The chemical problem at this site on ribosome-binding factor A from Holospora is that greasy and polar groups lie side by side. Strand and loop residues offer hydrophobic side chains among charges and exposed backbone, and a binder has to cover the former without stranding the latter.

Target sequence: MICPKKTQRKKKLEHLIHQEIAQVLHHVVCTEQSESSRMTVMKVCASEDLRKVNVFLHTNSSEKFNALRQKSGKIRFILANRINMRKIPEINLLPWIDEQIV

Starting minibinder, 93 residues: SMYEFMMILVELDKLLKRFLRRIRDEPRMYRKVKRLLRRFLRIVRFIQENGELDEREFRRFKRDLRRFWRRYGGDYPDYWRESERILRELERQ

Predicted complex (target, then binder):
């Protein structure tokens, strides 16, 4: 398989969500979790049909990660308002695996 | 789900990295495991970039990892056992 080239629509969606999602997740997490927990958006990947977006997160807390996953509807709602999109894709929060070998 | 699959891949990443540290004084085995880990991480990167699993490369990786354990795993039975548990869990997904 040749790795498929990203379309401009896919790249635009990924960029737009990447710009906004960190603040949305931070907002959601700060109201319900310890301020000492950190999370970072490492990558945003849209499906070819633009119906799903995978958001790869690094965090030091699996509990925070699970709490965010339970709030995917709230995250999607806030994101829709910030981005002014006609259709907001399904947002999947996934763990980031570091490429670095120690 | 993709979440559950990725969480199990996190377990395998941790196991292989921990094992690599355990065998750092065995150069031949260290190189072999490092090569397997690099292949694993390329498969992960493909998922992270494309949102889907390269089934053929993953199948080949699993075969080669199991072959590695059959040949070298006798001295590290706990690591071998845990690796097999993780691989079986991945196959249920």
């Amino acid at each position: 398989m040749i790795c498929p080239k990203k379309t401009q629509r896919k790249k635009k969606l990924e960029h737009l969500i990447h710009q906004e999602i960190a603040q949305v997740l931070h907002h959601v997490v700060c109201t319900e979790q310890s301020e000492s927990s950190r999370m970072t958006v490492m990558k945003v990947c849209a499906s070819e049909d633009l119906r799903k977006v995978n958001v790869f997160l690094h965090t030091n807390s699996s509990e925070k990660f699970n709490a965010l996953r339970q709030k995917s509807g709230k995250i999607r709602f806030i994101l829709a308002n910030r981005i002014n999109m006609r259709k907001i894709p399904e947002i999947n929060l996934l763990p980031w695996i570091d490429e670095q070998i120690v | 789900s993709m979440y559950e699959f990725m969480m199990i891949l996190v377990e395998l990443d941790k196991l292989l990295k921990r094992f690599l540290r355990r065998i750092r004084d065995e150069p031949r085995m260290y190189r072999k495991v490092k090569r397997l880990l690099r292949r694993f991480l390329r498969i992960v990167r493909f998922i992270q970039e494309n949102g889907e699993l390269d089934e053929r490369e993953f199948r080949r990786f699993k075969r080669d990892l199991r072959r590695f354990w059959r040949r070298y795993g006798g001295d590290y039975p706990d690591y071998w056992r845990e690796s097999e548990r993780i691989l079986r869990e991945l196959e249920r997904q």

The structures and binding effects described here all come from computation, and none is a laboratory measurement. Each candidate is built on the best design so far, the template, and compared with it. Residues belong to the binder unless labelled as the target's.

## Candidate 1

Y3E+R38K+I47V changes one well-connected residue and two marginal ones. Y3, in helix 1, lies against target F65, R69 and P95 and hydrogen-bonds to target N66, while R38 and I47 only graze target I101 and F56, respectively.

The combination is predicted to be harmful. E3 touches target L94 and forms a salt bridge with target R69, and K38 meets target I101. These gains probably cannot replace the ring's packing and the tyrosine's hydrogen bond.

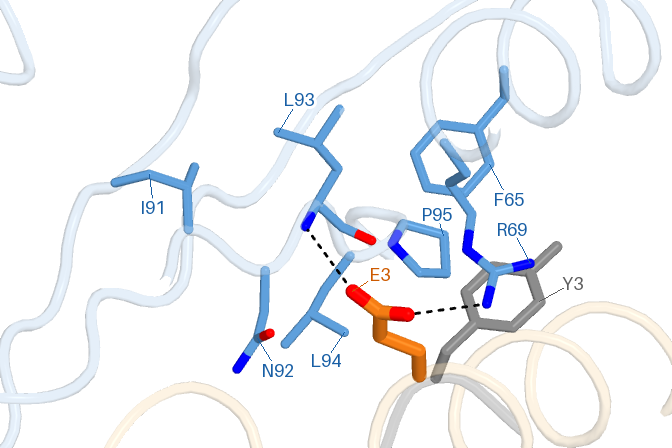
Y3E near target F65, R69 and P95, with the old side chain gray, the new one orange and target residues blue. Throughout, dashed lines are the polar contacts of just the one model drawn; the text counts only contacts that most of the models share.

## Candidate 2

M2Y+Y3W puts larger aromatics in place of M2, which rests on target L94, and its neighbor Y3.

This is a much poorer predicted binder. Y2 keeps target L94, and W3 reaches target F65, R69 and L94 but loses N66 and P95. Aromatic character alone may be insufficient at position 3, though M2Y could share the blame.

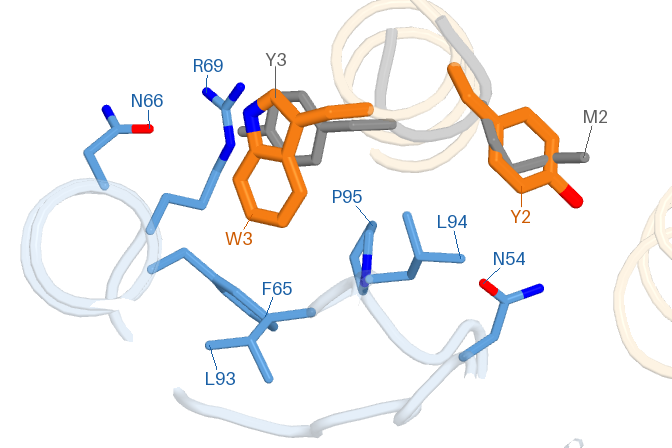
M2Y+Y3W beside target F65, N66, R69 and L94.

## Candidate 3

In M6R+E49R, arginines replace M6, which sits against target P95, and E49, which contacts target K43 from helix 2.

The pair is far inferior by the score, and no reliable binding pose emerges. Plausibly, one arginine brings charge into a nonpolar contact while the other repels the target's lysine.

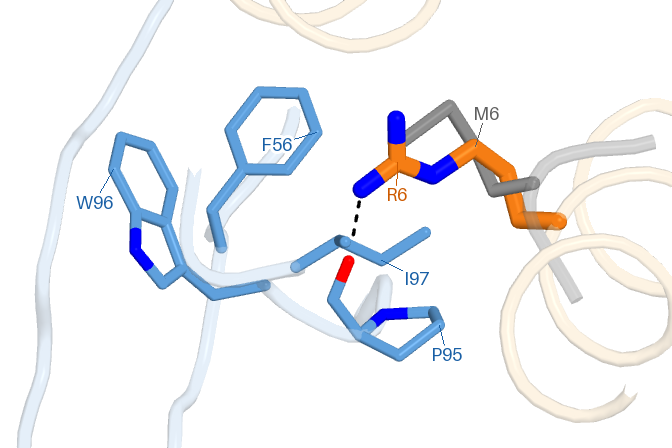
M6R near target P95, W96 and I97.

## Candidate 4

L41F+Q48L alters helix 2. L41 touches target E99 and I101; Q48 lies against target F56 and W96 and hydrogen-bonds to the backbone of target I97.

The predicted harm is large. F41 adds contact with target I97, but L48 keeps only target F56, and several contacts elsewhere disappear. Leucine's side chain cannot hydrogen-bond, which likely contributes.

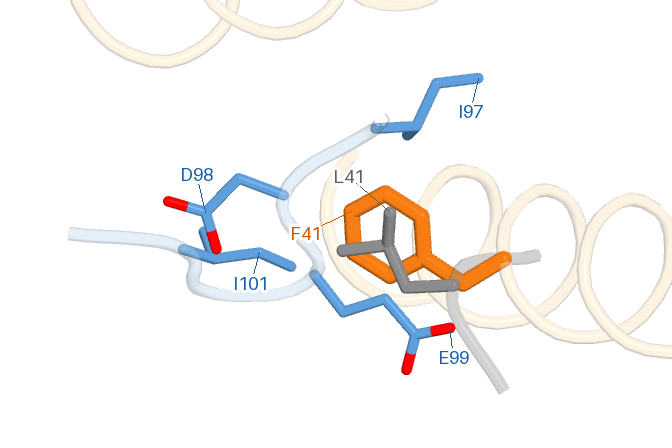
L41F among target I97, E99 and I101.

## Candidate 5

R21P+I47R+E49K replaces R21 and I47, which skim target V102 and F56, respectively, and E49, next to target K43.

By the score, it is greatly inferior. P21 and R47 have no lasting target contact, and K49 hardly reaches target K43. Proline may disrupt helix 1, and a positive charge again faces the target's lysine.

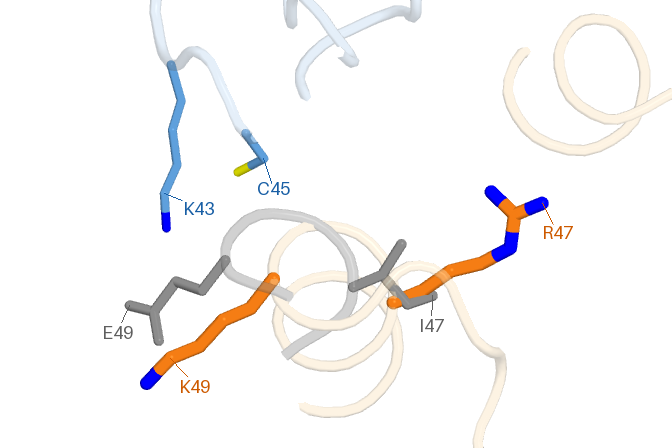
I47R+E49K with target K43 and C45.

## Candidate 6

L9W+D13W+L37M acts along the target's terminal loop. L9 brushes target I97, D13 packs against it, and L37 contacts target I101.

The result is a far poorer predicted binder, with no dependable pose. Two tryptophans one helical turn apart may crowd the loop, but there are no contacts to confirm this.

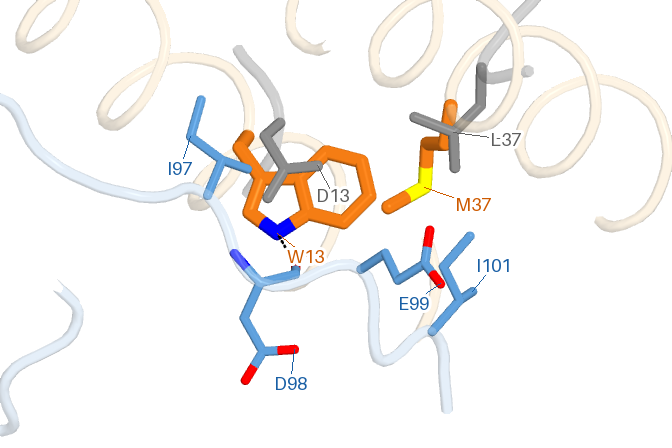
D13W+L37M alongside target I97, E99 and I101.

## Candidate 7

V10F+N50I replaces V10, nestled against target P95 and I97, and N50, in slight contact with target C45.

These substitutions are predicted to be very harmful. F10 retains both partners, while I50 has no consistent target contact. The ring may be too bulky for valine's place, although the contacts do not show why the loss is so large.

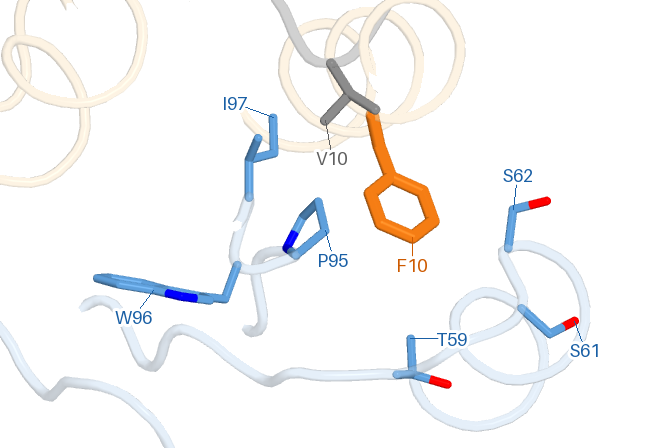
V10F next to target P95, W96 and I97.

## Candidate 8

Y3E+L20N+E49P removes the tyrosine from the target's F65 patch, changes L20 at the fringe of target I101, and replaces E49 beside target K43.

It is inferior by the score. E3 touches only target L94, N20 remains marginal, and P49 just grazes target C45 and A46. Q48 also loses its backbone hydrogen bond, perhaps because the neighboring proline distorts helix 2.

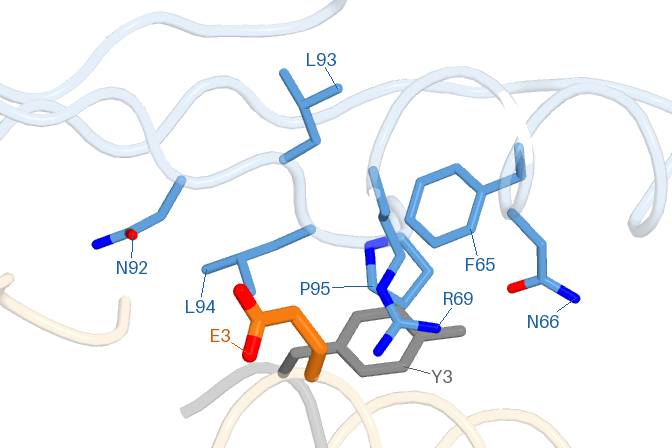
Y3E with target F65, N66, R69 and L94.

## Candidate 9

M6K+R45Y replaces the methionine on target P95 and the arginine that forms a salt bridge with target E99.

Predicted binding is much poorer, and the model cannot place the binder with confidence. As with M6R, a charge at position 6 is suspect, but losing the salt bridge could also matter.

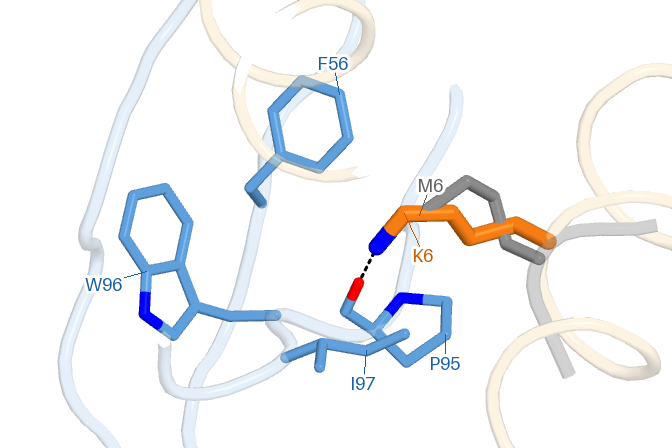
M6K near target F56, P95 and I97.

## Candidate 10

N50H+F61V changes N50, at the edge of target C45, and F61, a helix 3 residue with no persistent target contact.

The pair is predicted to be helpful and becomes the template. H50 still only skims target C45, and V61 makes no lasting contact either. The contacts leave the gain unexplained, and neither substitution can be credited alone.

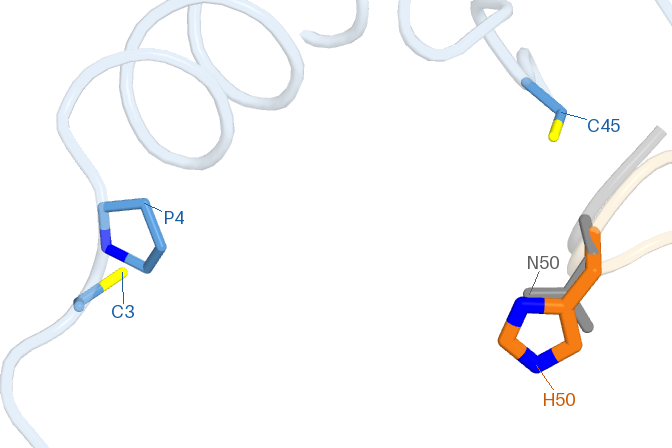
N50H with target C3, P4 and C45.

## Candidate 11

R45Y+Q48L replaces R45, lying against target E99, and Q48, which contacts target F56 and W96 and bonds to the target's I97 backbone.

Against the new template it is far inferior by the score, with no trustworthy pose. Each substitution has already appeared in a much poorer predicted binder, suggesting that this part of helix 2 needs its particular polar groups.

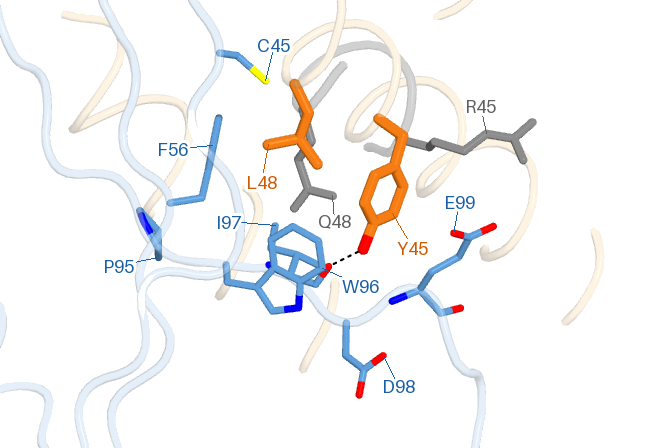
R45Y+Q48L near target F56, W96, I97 and E99.

## Candidate 12

Y3E+K62M pairs removal of the tyrosine, which contacts target F65, N66, R69 and P95, with a change at K62, which has no regular target partner from its place in helix 3.

This candidate is a poorer predicted binder. E3 touches target L94 and forms the salt bridge with target R69, while M62 stays off the interface. That points toward position 3 as the cause.

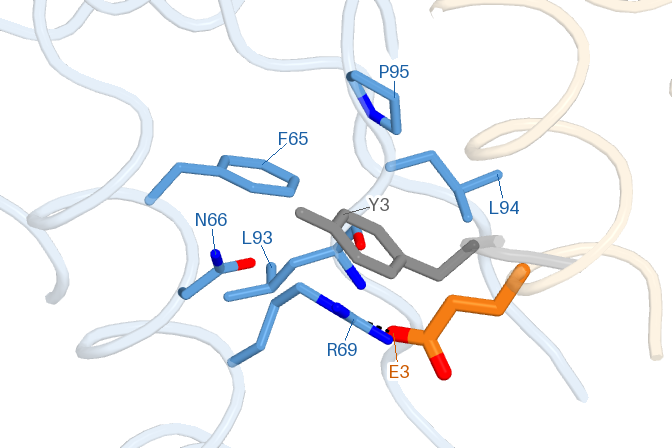
Y3E beside target N66, R69 and L94.

## Candidate 13

Y3E+K62V replaces the same interface tyrosine and outlying lysine, now with valine at 62.

The prediction is again harmful. E3 makes the same contacts, V62 makes no stable ones, and M7 picks up target F65. The methionine apparently cannot stand in for the missing ring.

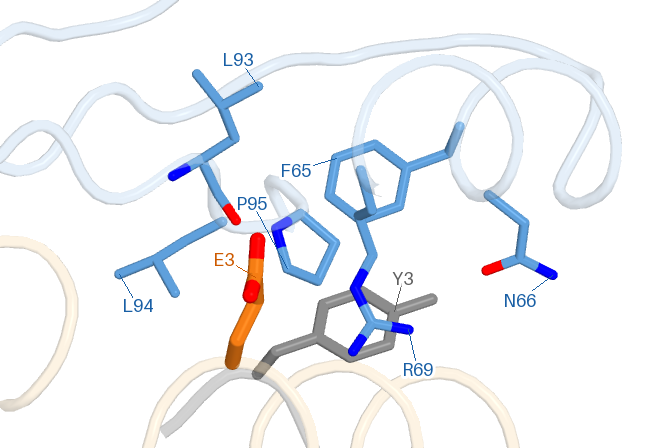
Y3E near target F65, R69 and P95.

## Candidate 14

L37P+R45I+E49R changes three helix 2 contacts: L37 with target I101, R45 with target E99, and E49 with target K43, a salt bridge in this template.

It is a far poorer predicted binder whose pose remains uncertain. A mid-helix proline, a lost positive charge and a charge reversal are each plausible causes.

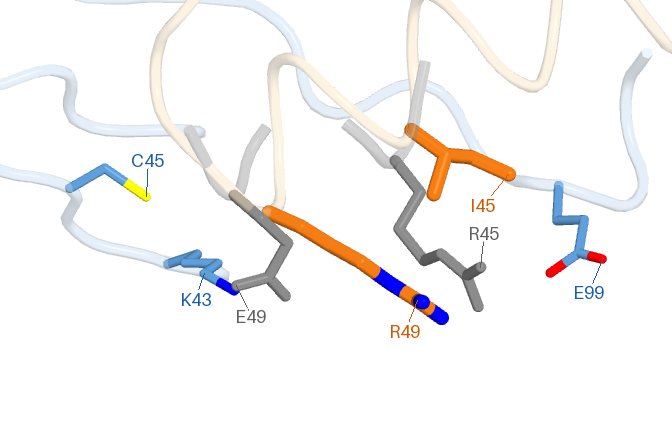
R45I+E49R with target K43, C45 and E99.

## Candidate 15

I23A+K34R+F46Y replaces K34, which leans on target I101, plus I23 and F46, neither in steady contact with the target.

The trio is superior by the score and is carried forward as the template. R34 only brushes target I101, and A23 and Y46 remain off the interface. Q48 gains a hydrogen bond to target E99, while K17 loses one to the target's Q100 backbone. A small shift in fit may be responsible, but no single substitution is isolated.

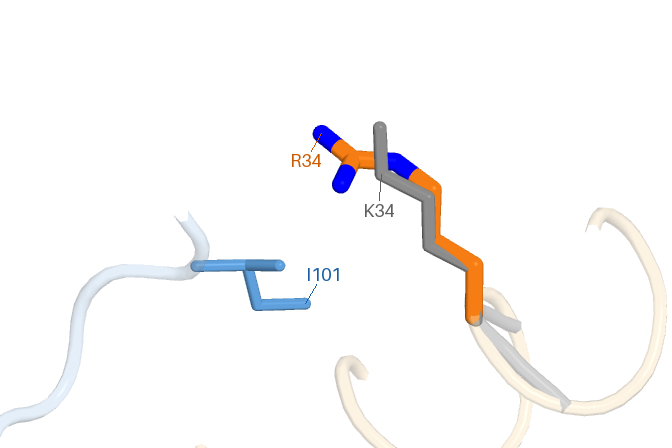
K34R beside target I101.

## Candidate 16

Y3E+M29I replaces the tyrosine on the target's F65 patch and M29, a helix 2 residue without a regular target partner.

Once more, the change is predicted to be harmful. E3 touches only target L94, M7 reaches target F65, and I29 stays off the interface. Y3E is never tested alone, but poorer predictions with every set of companions implicate the lost tyrosine.

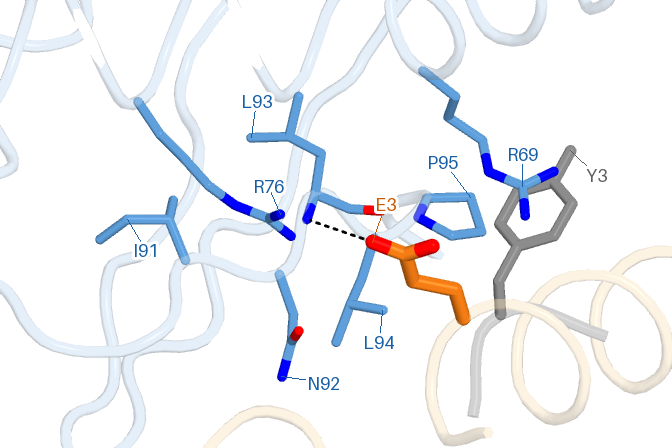
Y3E with target R69, L94 and P95.

## What the target wants

The best design is candidate 15, a better predicted binder than the start, with a confidently modelled interface. It carries I23A+K34R+F46Y+N50H+F61V.

Final sequence: SMYEFMMILVELDKLLKRFLRRARDEPRMYRKVRRLLRRFLRIVRYIQEHGELDEREFRRVKRDLRRFWRRYGGDYPDYWRESERILRELERQ

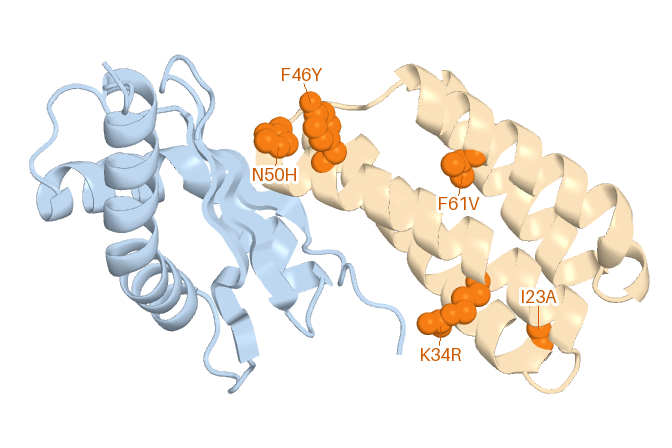
The whole final complex, with the target pale blue, the binder pale orange and side chains that differ from the start as orange spheres.

The predictions favor keeping the central contacts, since both gains come from changes at or beyond the interface's edge. On helix 1, that means tyrosine at 3, packing against target F65, R69 and P95 and hydrogen-bonding to target N66. Nonpolar M2, M6, M7 and V10 cover target L94, P95 and I97, with D13 against target I97 and K17 bonding to the target's D98 backbone.

On helix 2, aliphatic L37, L41 and V44 cover target I97 and I101. The polar pattern favored is arginine at 45 for target E99, glutamine at 48 for the target's I97 backbone, and glutamate at 49 near target K43, despite its proximity to target E99.

Although the substitutions are only tested in groups, the predictions argue against glutamate at 3, positive charge at 6 or 49, leucine at 48, bulkier aromatics along the contact face, and proline in the binding helices.